Substitutions in a minibinder against a bacteriophage protein from Cupriavidus

The target was a bacteriophage protein from Cupriavidus.

Target sequence: MSAELPIAAAHPPGTPEHTSADAGTTSPAAAGLRPIERFNSDERLSRIVPQTDAGAVASYCSKFARDFLGAHLYFCSAKFTVARGGKVKALDDAFREAEAWFDAMMGSFTDRHQIEFALAYIDIPVKITHQFAGRLLRLVRKYDRLFAATLFCSAAGSVSSTEREEVMQLAAKRIAGIHLLCIPDNDKYAADGTRLPNNHELKD

Starting binder sequence: PSIMEVAKDYPREVEFLKRLARVGLKHGLTDDEIVDVLIDYIVSRGIWDPEKYPITEDDKEGLREFVEEVRELMK

In silico complex, binder last:
Amino acid sequence: MSAELPIAAAHPPGTPEHTSADAGTTSPAAAGLRPIERFNSDERLSRIVPQTDAGAVASYCSKFARDFLGAHLYFCSAKFTVARGGKVKALDDAFREAEAWFDAMMGSFTDRHQIEFALAYIDIPVKITHQFAGRLLRLVRKYDRLFAATLFCSAAGSVSSTEREEVMQLAAKRIAGIHLLCIPDNDKYAADGTRLPNNHELKD
Amino acid sequence: PSIMEVAKDYPREVEFLKRLARVGLKHGLTDDEIVDVLIDYIVSRGIWDPEKYPITEDDKEGLREFVEEVRELMK
């Protein structure tokens, strides 16, 4: 099973598994994501899925979003459910900082003409077991909105390809920072969210 | 196969590439500037992995021909 990161671009040479033209029937396995699966009809699903964010939809349009969600969504979800004390504070602070950064960056690239570049999103059903997992999905959505906004600016000549690449690399680092906080040995945080150093930082 | 040969199997992506090229042409970008935008999209969208399959001059020539085709369609 090619479950880890079989993303559309991961198939040999530039042969994506699907495009927005084909998105209506895309399965999570075809999109390369490994969500927590439930084998249920829509109606039976509502009867047996806990009344939480379970059954939510992860949406992506960029390679980064697909790769990140496929590799890390439910690892982070599991770590969110067991996070305690200062790690929760550190996660909350990291989310707030990333959210503010994305909102500010979108303000720099907002243009009345962005409507012309509505990218089709690929939707993957996922299970959400913690509010931070839902927050992470929304943060990845902000990444993809910035992906689209900077693409329009690049196509219109107002942003160079190099400048767009630099912005999107910073965006990816903001999201990757959440994953890094989820690494094991999570009780190494002070109550105020300050990270306490140790050798376990090298562990993934 | 080249980037454009692969792209032919994905007609919705080709239509989106046409929209990108059209915007660049309307804003006065050069063919090479538009090709850079198309490559950036194709790679960052996940259609092409340049680490496994480096983008060649043949790929760029195919994309330049694509831009010229879009220019003809804008008549």

All structures and binding effects described here were computed, and none was measured.

The first candidate carried L29R, and predicted binding improved greatly over the starting design. The binder's L29 sat in a loop and rested against target A155. In a shifted pose, the arginine hydrogen-bonded to the backbone of target S154 and A155 and lay against G157. These residues mark the end of a target helix, where backbone carbonyls often lack partners. Arginine can donate hydrogen bonds to such groups and a leucine side chain cannot, which probably explained the gain. This candidate became the parent, the design on which further substitutions were made and against which they were judged.

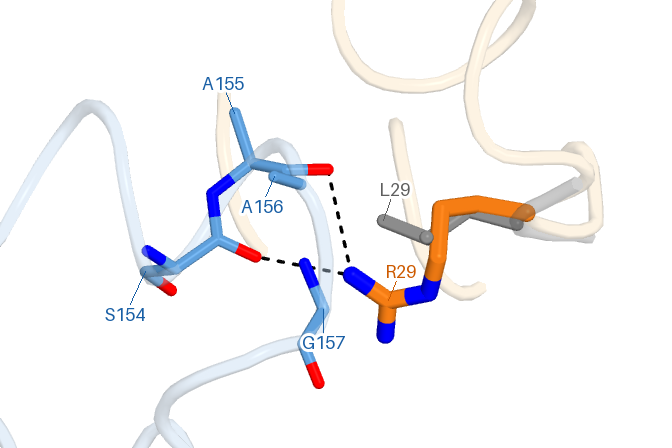
L29R is shown near target S154, A155, A156 and G157, with the old binder laid onto the new pose, the old side chain gray, the new one orange and target residues blue. These views use one predicted model apiece and draw its polar contacts as dashes; the description keeps to bonds found in a majority of the models.

With Y53N, the complex was predicted to form about as readily as with the parent. Neither tyrosine nor asparagine at this binder loop position kept a steady contact with the target. The pose moved and binder F16 picked up target A118, to no evident benefit. The parent was retained.

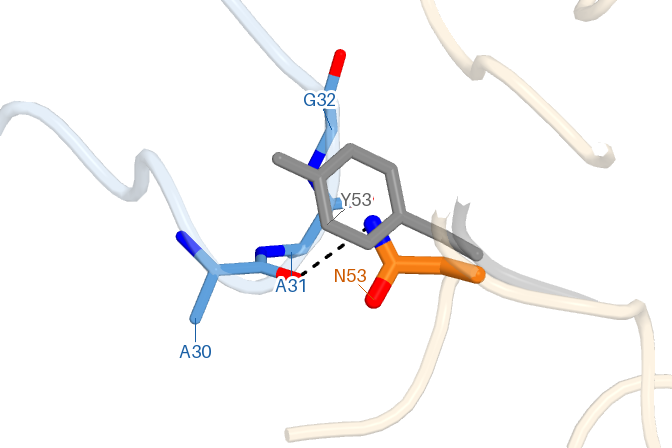
Y53N is shown with target A30, A31 and G32, the old binder overlaid on the new pose.

For predicted binding, V37Q was of little consequence. The valine, in the binder's third helix, leaned on target A155. Glutamine kept that contact and added a hydrogen bond to target S154, while binder R45 came against target F147. A new hydrogen bond often brings little, because both partners must give up water to form it, and that may have happened here. The substitution was not carried forward.

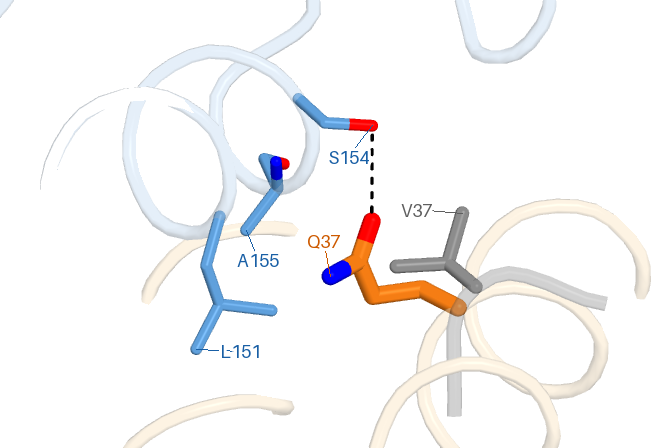
V37Q is shown beside target L151, S154 and A155.

After S44N, the binder was predicted to hold the target more tightly than the parent did. At this third-helix position, both residues lay against target F147 and made a backbone-to-backbone hydrogen bond with target K63, so their own contacts did not explain the gain. The pose shifted, however, bringing binder V37 against target S154 and binder D40 against target L151. The somewhat larger polar side chain may have helped the whole helix settle onto the target. This candidate, carrying L29R and S44N, became the parent.

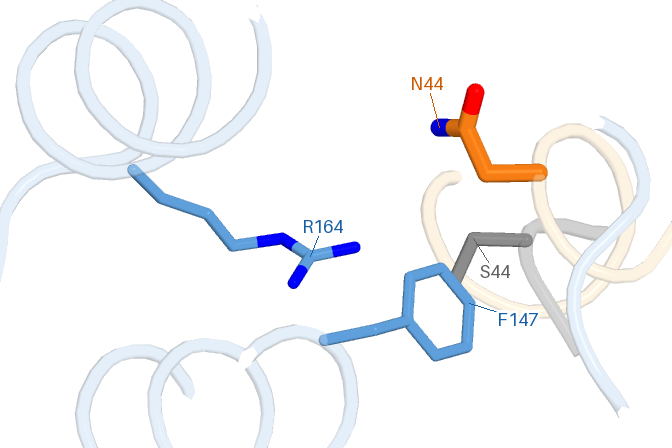
S44N is shown beside target F147 and R164.

When the binder carried A7L, its computed affinity held roughly steady. Position 7 lay in the binder's first helix, where alanine had no lasting contact with the target. Leucine found none either, despite a change in pose, so its extra hydrophobic surface apparently went unused at the interface. Alanine was kept.

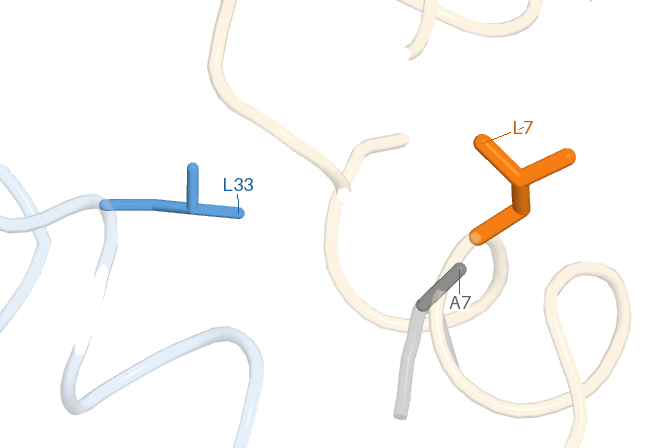
A7L is shown with target L33.

The next candidate carried Y53L, and predicted binding stayed level with the parent. Leucine, like the tyrosine it replaced, had no regular partner on the target. Binder F16 gained a contact with target A120 as the pose adjusted, but trading an aromatic side chain for an aliphatic one in this loop brought no clear advantage. The parent stayed as it was.

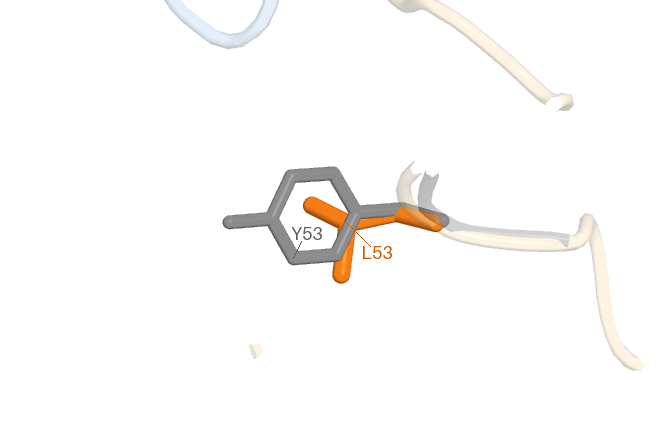
Y53L is shown with the old binder overlaid on the new pose and no target residue near enough to draw.

With L20G, the complex was predicted to form less readily than with the parent. From the binder's second helix, L20 had nestled against the hydrophobic target residues L151 and F152. Glycine only grazed target F152 and A155, and the neighbouring binder residue R19 also lost its packing against F152. Removing the side chain probably left this patch poorly covered, and the flexibility of glycine may have weakened the helix as well. Leucine was retained.

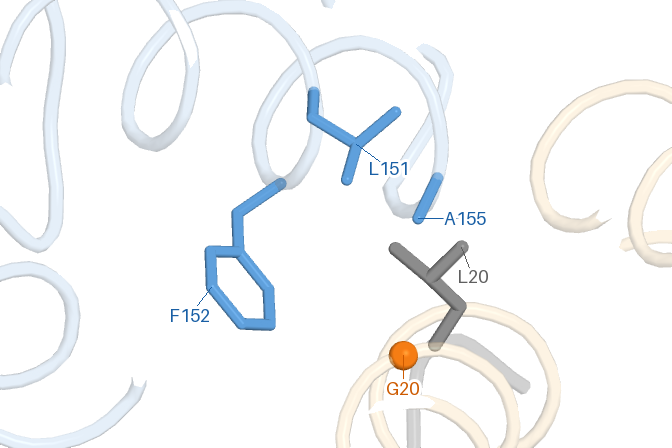
L20G is shown beside target L151, F152 and A155.

For modelled binding, Y53E made little difference. The pose moved, but glutamate formed no persistent contact with the target, just as tyrosine had formed none. Polar, hydrophobic and negatively charged replacements had now all behaved alike, suggesting that this binder loop position contributed little to the interface. The substitution was set aside.

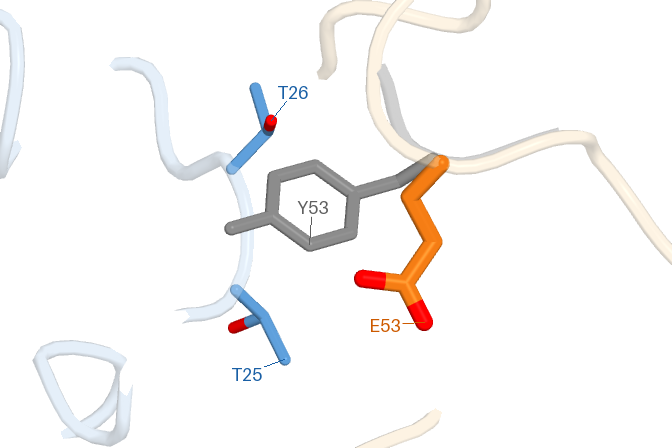
Y53E is shown with target T25 and T26, the old binder overlaid on the new pose.

After A7G, the binder was expected to hold the target about as tightly as the parent did. Neither residue engaged the target steadily, although binder R19 gained a contact with target A118 in the altered pose. Glycine was thus tolerated in this first-helix position, unlike at binder position 20, plausibly because there was no packing against the target to lose. The parent was unchanged.

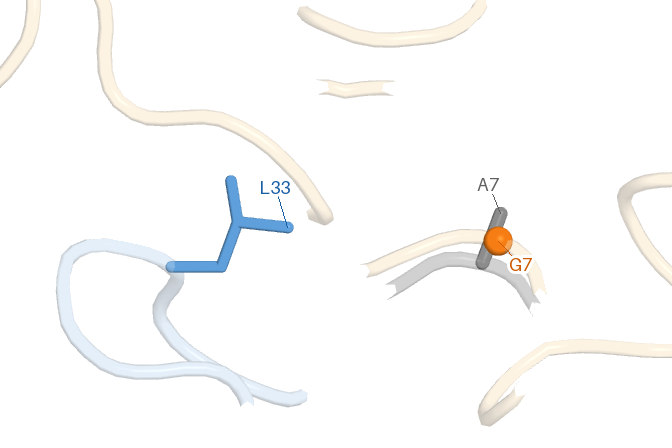
A7G is shown with target L33.

When the binder carried I47L, its predicted affinity stayed close to the parent's. The isoleucine, in a loop after the binder's third helix, only brushed target G32 and L33. Leucine has the same size but branches differently, and it kept no steady contact once the pose shifted. Those faint contacts with a target loop seemed to be worth little. Isoleucine stayed.

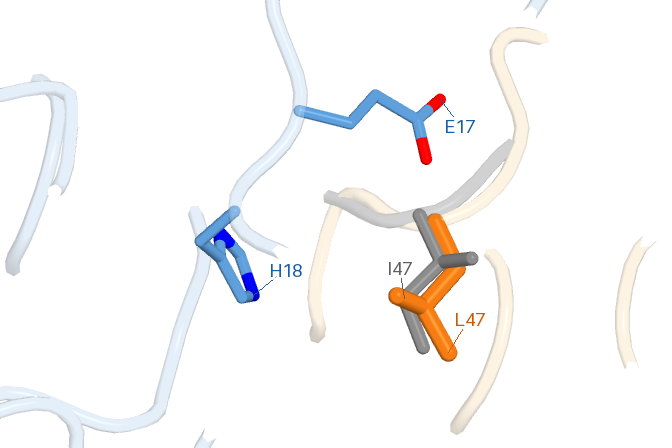
I47L is shown with target E17 and H18, the old binder overlaid on the new pose.

The next substitution was V6I, and computed binding held steady against the parent. In the binder's first helix, valine had skimmed target P28 and A29, whereas isoleucine skimmed only A29. The added carbon produced no firm packing against this target loop, consistent with the flat result. The substitution was not kept.

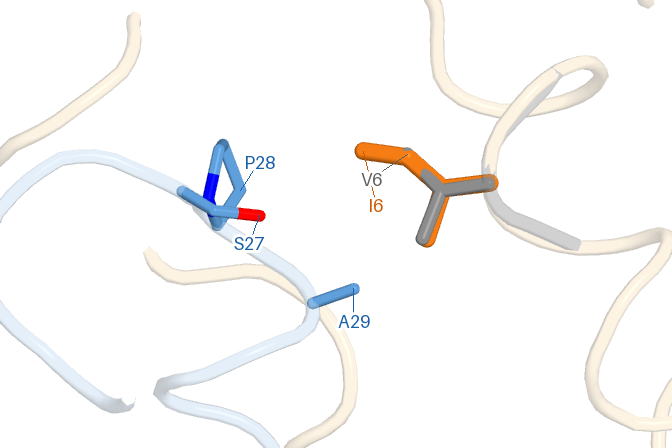
V6I is shown with target S27, P28 and A29, the old binder overlaid on the new pose.

With R19E, the modelled complex formed about as readily as the parent's. The arginine, in the binder's second helix, had made a salt bridge with target E116 and rested on target F152. Glutamate reversed the charge and lost the bridge but still lay against F152. Salt bridges exposed to water often contribute little overall, which could explain why so sharp a chemical change was tolerated. The parent kept its arginine.

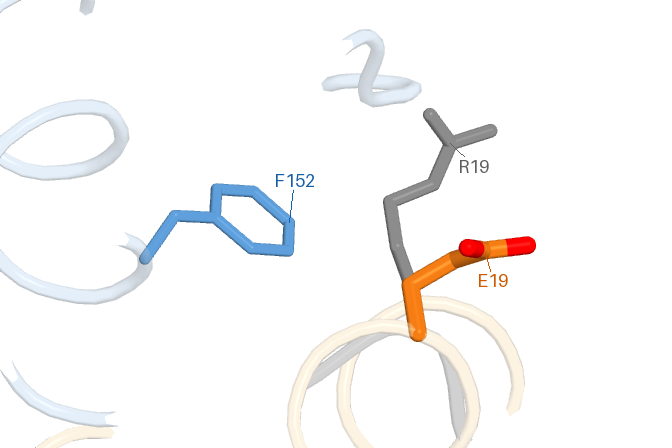
R19E is shown with target F152, the old binder overlaid on the new pose.

For predicted binding, P1V was essentially neutral. Proline at the binder's amino terminus made only glancing contact with target P28, and valine had no consistent contact in the new pose. Chain ends are often mobile, so there was probably little to lose here. Proline was retained.

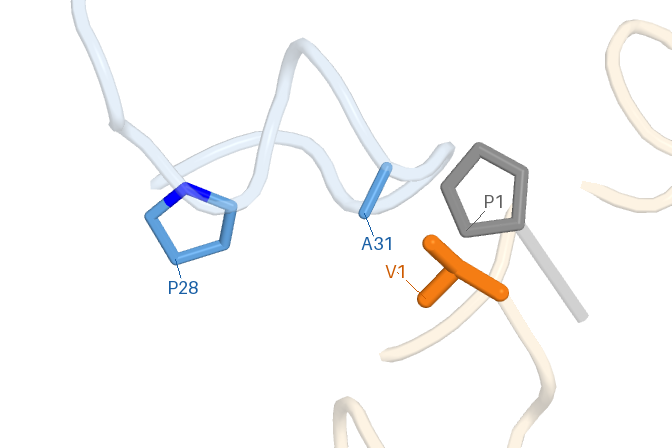
P1V is shown with target P28 and A31.

After N44I, the binder was predicted to hold the target far more loosely than the parent did. Isoleucine preserved the backbone hydrogen bond to target K63 and the contact with target F147, so the differences lay elsewhere. As the pose shifted, binder D40 lost its packing on target L151 and binder R19 its packing on target F152, although binder F16 gained target F117. Serine and asparagine are both polar, whereas isoleucine is hydrophobic and branches next to the backbone. It may have seated the third helix less well, though the contacts alone did not account for the size of the loss. Asparagine stayed.

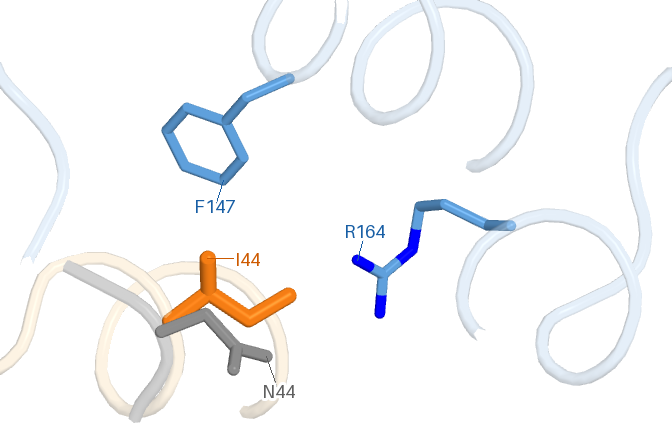
N44I is shown beside target F147 and R164.

When the binder carried I3F, its expected affinity was about the same as the parent's. Isoleucine in the binder's first helix had no stable target contact, while the larger phenylalanine reached target I7 and A10 in a shifted pose. Those residues lay near the target's amino terminus, which may have been too flexible to offer a useful foothold. The substitution was not carried forward.

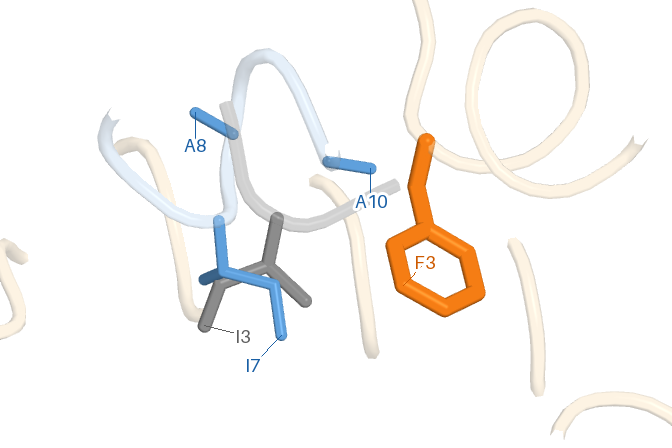
I3F is shown with target I7, A8 and A10, the old binder overlaid on the new pose.

The next candidate carried F16Y, and predicted binding remained comparable to the parent's. From the binder's second helix, phenylalanine had contacted target A118, L119 and F152. Tyrosine lay against target F117 and L119 and hydrogen-bonded to the backbone of target A120. Binder L20, I47 and W48 gained contacts with target F117, R34 and G32, respectively. In exchange, binder R19 and L20 lost target F152, and binder D40 lost target L151. The gains and losses appeared to cancel, and the parent was retained.

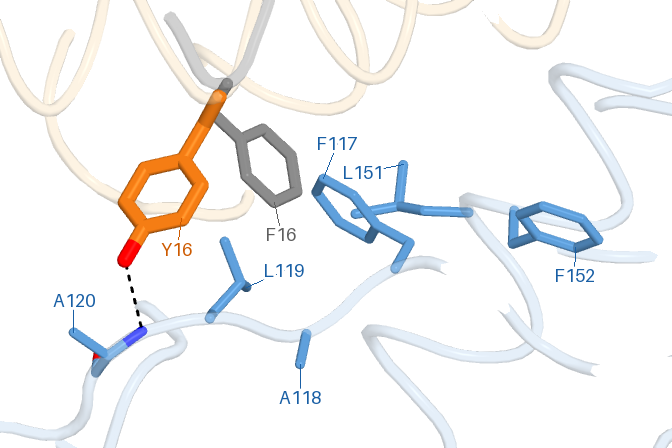
F16Y is shown among target F117, A118, L119, A120, L151 and F152.

The best design overall carried L29R and S44N. It was predicted to bind far better than the starting design, and its interface was modelled with confidence.

Final binder sequence: PSIMEVAKDYPREVEFLKRLARVGLKHGRTDDEIVDVLIDYIVNRGIWDPEKYPITEDDKEGLREFVEEVRELMK

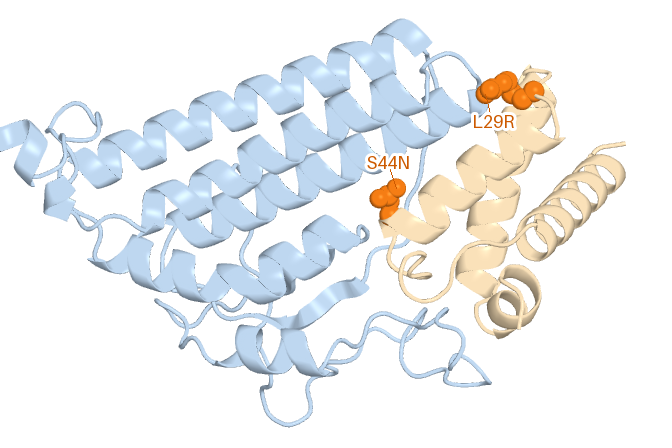
The whole final complex is shown with the target pale blue, the binder pale orange and the side chains changed by L29R and S44N as orange spheres.

Taken together, the predictions favored a binder that covered the hydrophobic helical face formed by target F147, L151, F152, A155 and A156. Binder F16, L20, V23 and H27 did this from the second helix, and V37 and Y41 from the third. Position 20 appeared to need a substantial hydrophobic side chain, while position 16 accepted either aromatic residue tried and position 37 accepted valine or glutamine.

Around that face, the predictions favored polar residues in particular places: arginine at binder position 29, donating hydrogen bonds to the end of the target helix, and asparagine at binder position 44, beside target F147. Binder D40 also formed a salt bridge with target R164, and binder R45 hydrogen-bonded to the backbone of target C61 and A120. Binder positions 23, 27, 40, 41 and 45 were never varied, so the case for their side chains rested on modelled contacts alone.

Substitutions at binder positions 1, 3, 6, 7, 47 and 53 changed little, and the salt bridge from binder R19 seemed dispensable. The choices the predictions argued against were glycine at binder position 20 and, most strongly, the branched hydrophobic isoleucine at binder position 44.